# Substitutions in a minibinder against a DUF2344 domain-containing protein

The target was a DUF2344 domain-containing protein from the TACK group.

Target sequence: MLGFYENFPTNIHRIAAFTTSLSTKRLQRRIISVLHDVNCREFRFEEIACPTVPECTVIFEAGLAEAESFNYIDEEETRRVFTALRKTPFQTMDFFWAVRYYKGTEENRIPLKFDYYMLRVIFERNILEIQVFHERGPRYIFPEDIITFFVNEINKTSSRKTLKAV

Starting minibinder: HIYSVTVAQEDLEVLEAAAERFEAAARSGDADDQTRIAARGFRALVDALERSDGETAVVELDEDEVDVLIYYKYSGSDRDMKRALARALQ

This is the structural model for those sequences.
């Protein structure tokens, strides 16, 4: 089932809830578009959170769950998800985020270990809940900062806040 | 640090195909470290299965091999490979 990871962990490291003025389908399209854009960019660590690693570039590789695995959110997957959304909204959207880190300058950067996160986004009426589990890695980005970054990227797409903390 | 992984004989063909694919990619002059570590990790799984007469084999992997195999468990385009890794890596 697209959007649902069958083996999502039960011990969640961080949970936060938000209200939204968007319909569920519009919000889900927004989330997929945001993650596709995030997958296409490099970030300085300070764009995400207070740096735990100085002089660090961060790259995200986010995928949407389908049954026992995740599909990387590229242009083709984005279109596939949008086609599915025309029929019915998802009840949940589960994501896998691989996070790569590079320390140093653009010309002389050194790769560090990856962080792996799983996110479950739950939709009920005008409430969105984000759950984060840190699967593996050095945890250079705290789970609460993963949520904050995700929400900030979503809110940048509109002049009014799409998501407001509960 | 050393990790013990249990791999199933039913996955031998899929894991061997993955090992061969990554080994071929690793022979490229511009292959990155992740590709080389993937090749080592998959080959270790296959070698353990080929030496075993049982339905499963236990193999010891270093932390880098486990990290890279976990990446491919969750990501990538090869569904059969991801399924095999999900069985081995929990």
């Amino acid at each position: 089932m697209l959007g649902f990871y069958e083996n999502f962990p039960t011990n969640i490291h961080r949970i936060a809830a938000f209200t939204t003025s968007l319909s569920t389908k519009r919000l889900q399209r927004r989330i997929i578009s945001v993650l596709h854009d995030v997958n296409c960019r490099e970030f300085r660590f300070e764009e995400i959170a207070c740096p735990t690693v100085p002089e660090c570039t961060v790259i995200f590789e986010a995928g949407l769950a389908e049954a026992e695995s995740f599909n990387y959110i590229d242009e083709e997957e984005t279109r596939r998800v949008f086609t599915a959304l025309r029929k019915t909204p998802f009840q949940t959207m589960d994501f896998f985020w691989a996070v790569r880190y590079y320390k140093g300058t653009e010309e002389n950067r050194i790769p560090l270990k990856f962080d792996y996160y799983m996110l479950r986004v739950i939709f009920e009426r005008n409430i969105l809940e984000i759950q984060v589990f840190h699967e593996r890695g050095p945890r250079y980005i705290f789970p609460e900062d993963i949520i904050t970054f995700f929400v900030n990227e979503i809110n940048k797409t509109s002049s009014r806040k799409t998501l407001k903390a509960v | 640090h050393i990790y013990s992984v249990t791999v199933a004989q039913e996955d031998l063909e899929v894991l061997e195909a993955a090992a061969e694919r990554f080994e071929a990619a690793a022979r490229s002059g511009d292959a990155d470290d992740q590709t080389r570590i993937a090749a080592r990790g998959f080959r270790a799984l296959v070698d353990a299965l080929e030496r075993s007469d049982g339905e499963t084999a236990v193999v010891e992997l270093d932390e880098d091999e486990v990290d890279v195999l976990i990446y491919y468990k969750y990501s990538g385009s090869d569904r059969d490979m991801k399924r095999a890794l999900a069985r081995a890596l929990q």

None of these binders was made or assayed, and every structure and binding effect described is a prediction.

## Helices 2 and 4

The first variant carried Q34R, in helix 2, and was predicted to bind more tightly than the starting design. With glutamine, the binder could not be placed reliably on the target. The arginine formed a salt bridge with target E61 and packed against target F114, which probably anchored the complex despite the nearby positive charge of target R100. This variant became the running best.

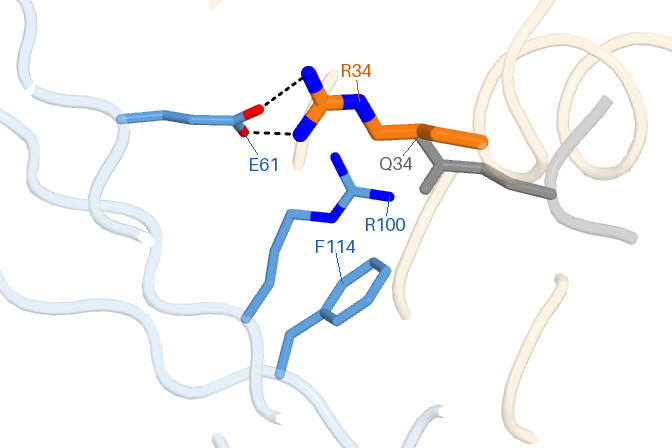
Q34R with target E61, R100 and F114, showing the old side chain in gray, the new in orange and target residues in blue. In every panel, a dashed line is a polar contact in that particular model; the discussion ignores those that don't recur across predictions.

Predicted binding with R79N, in helix 4, held at about the same level. Neither side chain made a lasting contact with the target. Binder S75 gained packing against target F96, without evident benefit, and the substitution was not kept.

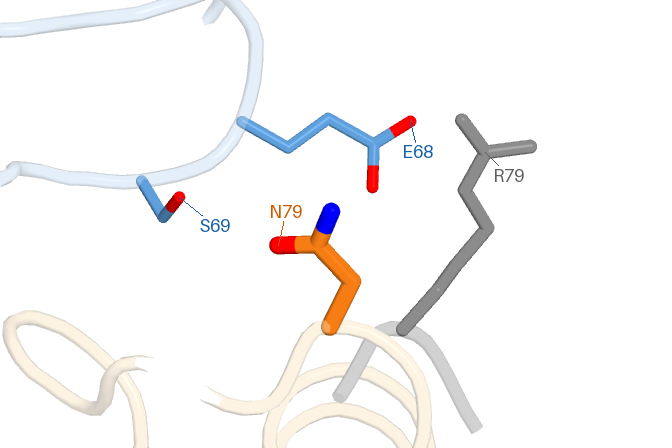
R79N with target E68 and S69.

Against the running best, R79Y was likewise computed to be roughly equivalent. Tyrosine engaged the target no more steadily than arginine, suggesting that this position contributed little. Although binder D33 gained a salt bridge with target R100, R79 was retained.

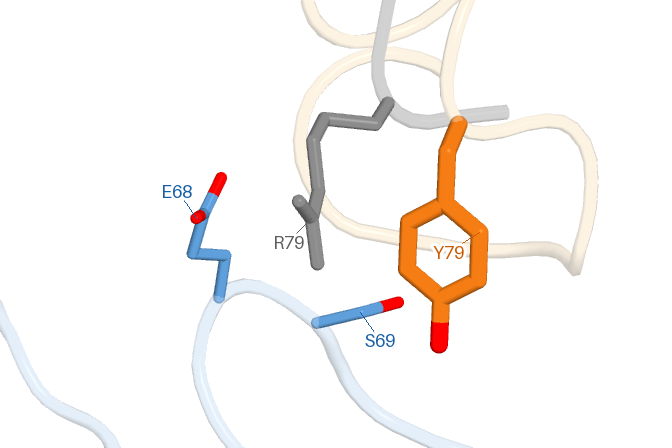
R79Y with target E68 and S69.

## Helix 3 and its neighbouring helices

D67G, in helix 3, produced a looser predicted binder than the running best. The aspartate had packed against target R136, formed a salt bridge with it, and made a hydrogen bond to the backbone of target Y116. With glycine, the binding mode became uncertain. Both the lost contacts and glycine's tendency to destabilize helices may have contributed, and D67 stayed.

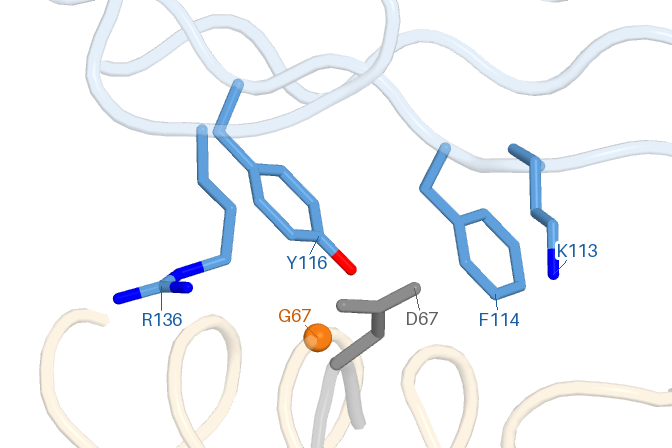
D67G with target K113, F114, Y116 and R136.

Modelled binding with A86R, in helix 4, improved. Alanine had no persistent target contact, whereas the longer, positive arginine packed against target E68 and formed a salt bridge with it. Binder D33 also gained a salt bridge with target R100 and a hydrogen bond to target Y102. The new charge pair plausibly steadied the wider interface, and A86R joined Q34R in the running best.

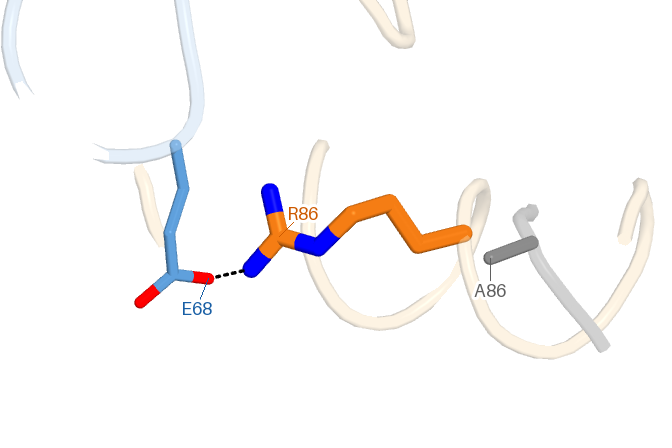
A86R with target E68.

Set against this running best, R34N was predicted to be far weaker and was discarded. The salt bridge with target E61 and the packing on target F114 gave way to an unresolved binding mode. Asparagine, neutral like the original glutamine and shorter still, apparently could replace neither interaction.

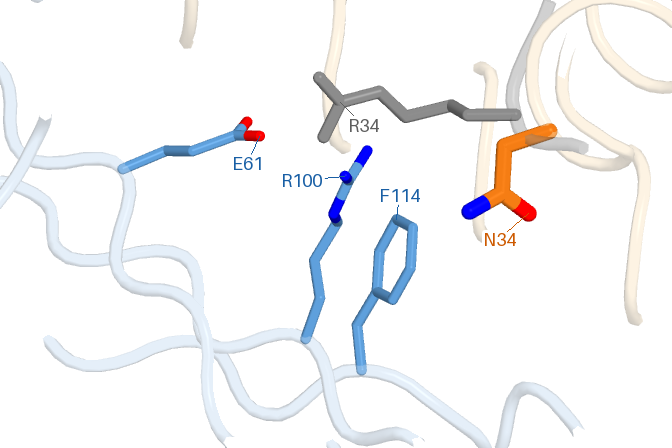
R34N with target E61, R100 and F114.

R34E also gave a far looser predicted binder, with no dependable placement on the target. A negative charge might have complemented target R100, but it replaced the partner of target E61 with a group likely to repel it. E61 thus appeared to be the more important neighbour, and arginine remained.

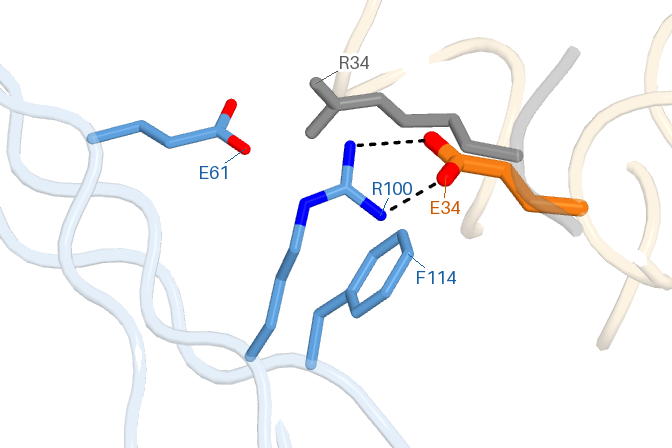
R34E with target E61, R100 and F114.

Computed binding with E63M, in helix 3, worsened. The glutamate had formed a salt bridge with target K113, whereas methionine only grazed target K113 and R136. Binder D33 also lost its bonds to target R100 and Y102. An uncharged side chain seemed poorly suited to this basic patch, and the variant was dropped.

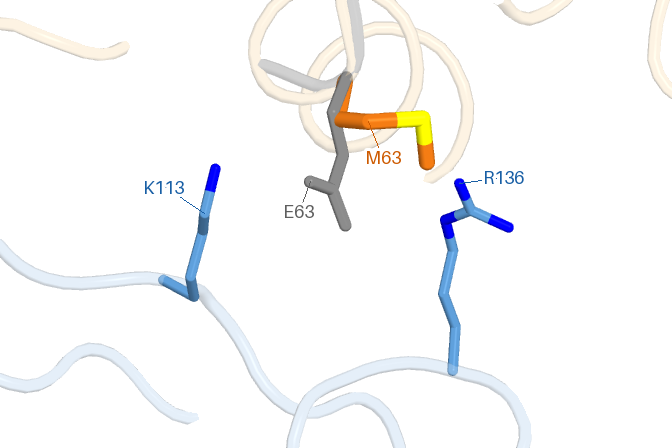
E63M with target K113 and R136.

## Position 71 and the start of helix 2

Compared with the running best, Y71H in helix 3 was far weaker in prediction. The tyrosine had packed against target F96, A98 and Y116, and with histidine no reliable complex emerged. The smaller, more polar ring probably covered this hydrophobic surface poorly, and it was not adopted.

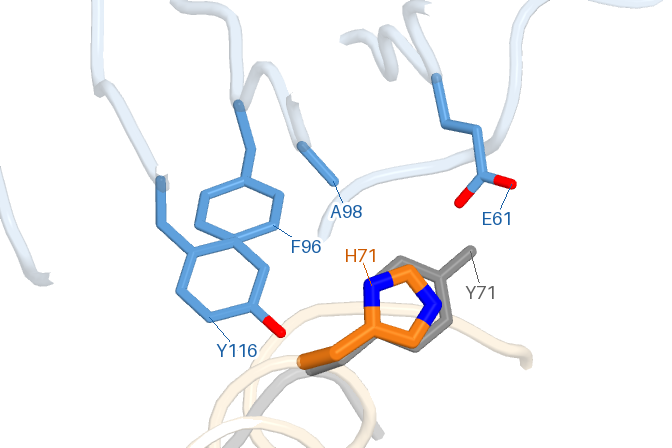
Y71H with target E61, F96, A98 and Y116.

The next variant, Y71W, was a looser predicted binder than the running best. Tryptophan kept the packing on target Y116 and made a hydrogen bond to target E61, but no longer packed on target F96 or A98. Binder D33 again lost its bonds to target R100 and Y102. Since both a smaller and a larger ring fared worse, the site appeared to select for the shape of tyrosine, which was kept.

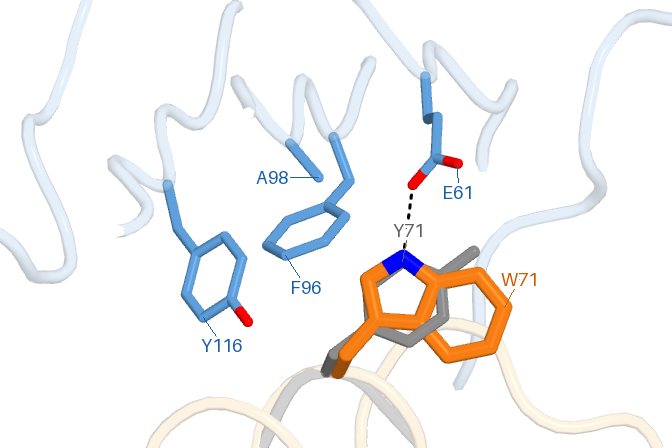
Y71W with target E61, F96, A98 and Y116.

Predicted binding with R34I worsened. Isoleucine packed against target R100 and F114 but could not form the salt bridge with target E61. Binder Y71 gained a hydrogen bond to that glutamate, while binder D33 lost its salt bridge with target R100 and its packing on target P111. The decline was smaller than with asparagine or glutamate, suggesting that nonpolar packing supplied part of arginine's contribution and charge added to it. R34 was retained.

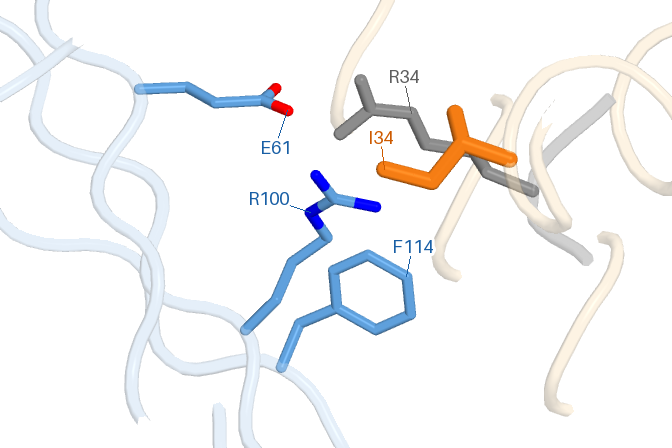
R34I with target E61, R100 and F114.

Relative to the running best, D32V, in the loop preceding helix 2, was modelled as weaker. The aspartate's salt bridge with target R100 disappeared, and valine found no stable contact. Binder D33 lost its interactions with target R100, Y102 and P111, while binder E63 gained packing on target K113. The loop's negative charge probably helped hold this region against the target, and D32 stayed.

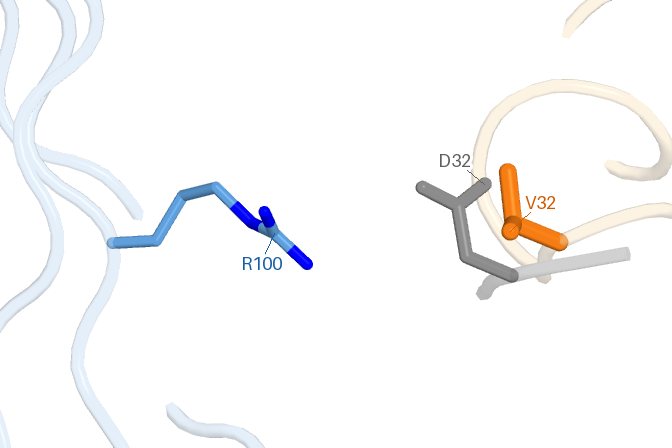
D32V with target R100.

## Helix 3 and the surrounding positions

S75G, in helix 3, yielded a far looser predicted binder and was set aside. Serine had only lightly touched target F70 and F96, and glycine kept just the faint contact with F70. Binder D33 again lost its contacts with target R100, Y102 and P111. The local change seemed small for so large an effect, so greater helix flexibility may have compounded the reduced coverage of the aromatic surface.

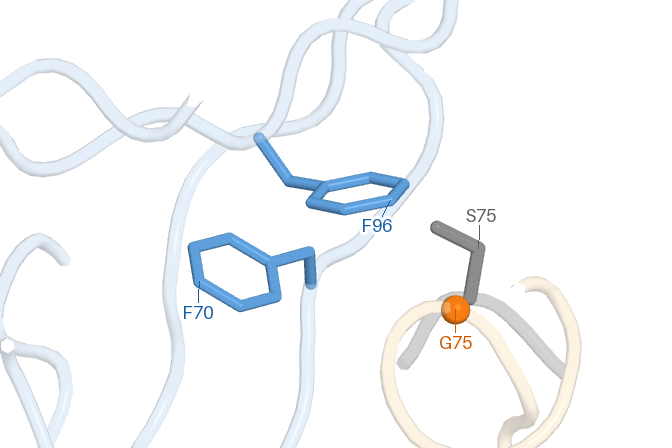
S75G with target F70 and F96.

Computed binding with S52G, in a loop, improved. Neither residue contacted the target consistently, so the contacts did not explain the gain. Glycine may have eased the loop's conformation. The substitution was carried into the running best alongside Q34R/A86R.

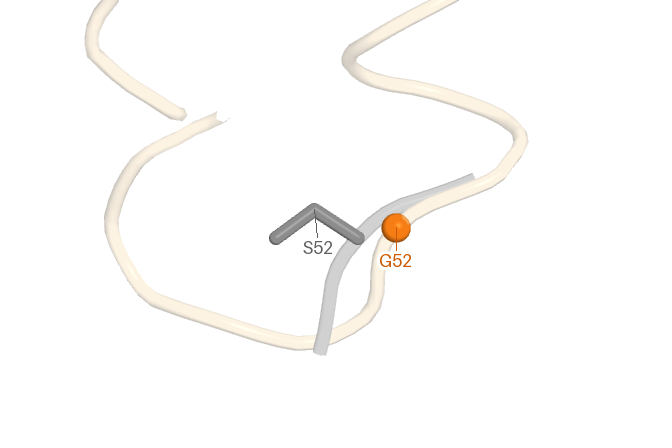
S52G, with no target residue near enough to be drawn.

Against the new running best, D64G in helix 3 was predicted to be about equivalent. The aspartate's salt bridge with target K113 was lost, and glycine made no lasting contact. That interaction appeared dispensable, perhaps because binder E63 could pair with the same lysine. With no clear gain, D64 was left in place.

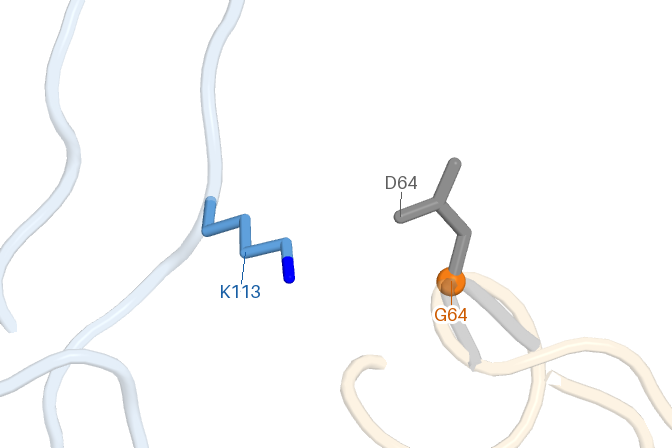
D64G with target K113.

R34E was then evaluated in the background containing G52, and the predicted binding was far looser than that of the running best. Arginine had paired with target E61 and packed on target R100 and F114, whereas glutamate again left the binding mode undefined. The loop substitution evidently did not offset the charge reversal, which was rejected.

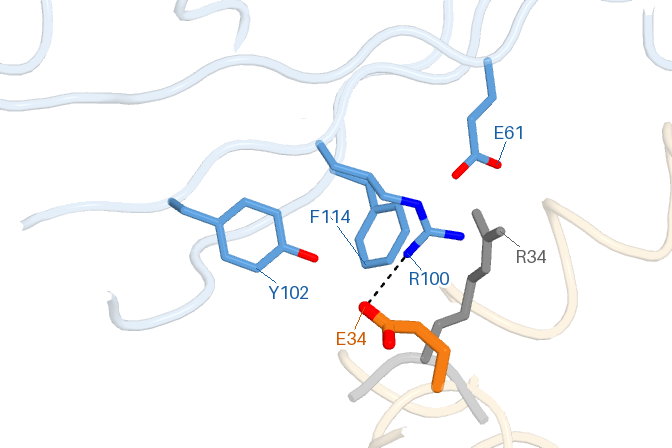
R34E with target E61, R100, Y102 and F114.

Predicted binding with S75L improved greatly. Serine in this background packed only on target F96, while leucine packed on target E61, F70 and F96. Binder Y71 gave up its packing on target F96 and gained both packing and a hydrogen bond with target E61. Binder K82 gained a hydrogen bond to the backbone of target F70. The progression from glycine through serine to leucine suggested that this aromatic patch rewarded nonpolar bulk, and S75L entered the running best.

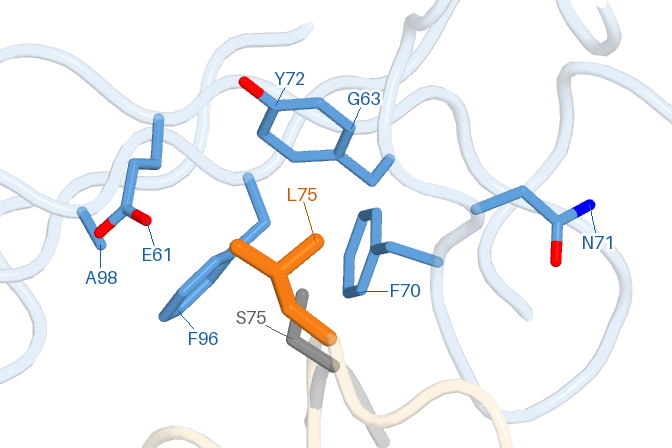
S75L with target E61, G63, F70, N71, Y72, F96 and A98.

Beside the running best, K73R in helix 3 was computed to be about equal. Lysine had only brushed target S69, whereas arginine made a hydrogen bond to the backbone of target E68. The added bond brought no discernible advantage, possibly because it competed with water, and K73 was retained.

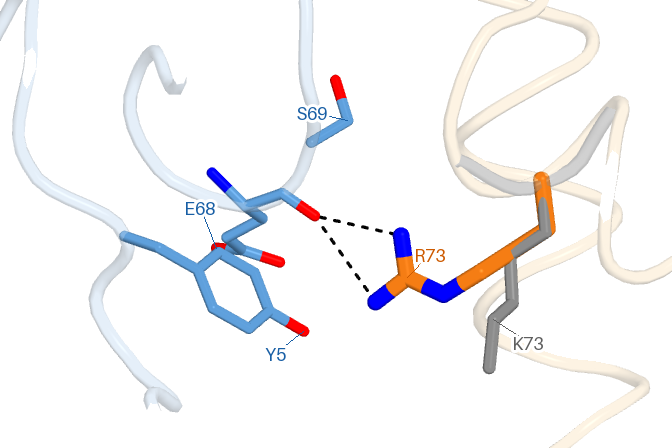
K73R with target Y5, E68 and S69.

## The interface as a whole

The best design overall carried Q34R/S52G/S75L/A86R. It was predicted to bind far more strongly than the starting design, through a confidently modelled interface.

Final sequence: HIYSVTVAQEDLEVLEAAAERFEAAARSGDADDRTRIAARGFRALVDALERGDGETAVVELDEDEVDVLIYYKYLGSDRDMKRALRRALQ

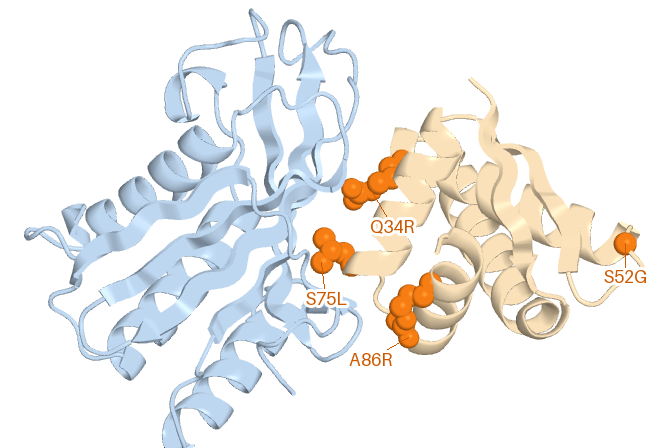
The final complex, with the target in pale blue, the binder in pale orange and side chains differing from the start as orange spheres.

The predictions favored a hydrophobic centre on helix 3, laid against the target's strands. Binder position 75 was best served by leucine, covering target F70 and F96, and position 71 by tyrosine, packing on target A98 and hydrogen bonding to target E61. Binder V68 packed on target F114, and binder I70 on target Y116 and R136. Binder Y74 packed on target F70, F96, M118 and E135, with hydrogen bonds to the E135 side chain and, backbone to backbone, to F70. These last three binder positions were never varied, so their preferences remained unknown.

Around this centre, the predictions favored complementary charges. Arginine at binder position 34 paired with target E61 while packing on target F114, and arginine at 86 paired with target E68, near the hydrogen bonds from binder K82 to target S69 and F70. Acidic residues at binder positions 32, 63 and 67 matched target R100, K113 and R136, respectively. Glycine was preferred at loop position 52 for reasons that remained unclear, while positions 64, 73 and 79 tolerated the substitutions tried. The changes to avoid, according to the predictions, were a neutral or acidic residue at 34, loss of the acids at 32, 63 or 67, histidine or tryptophan at 71, and glycine at 75.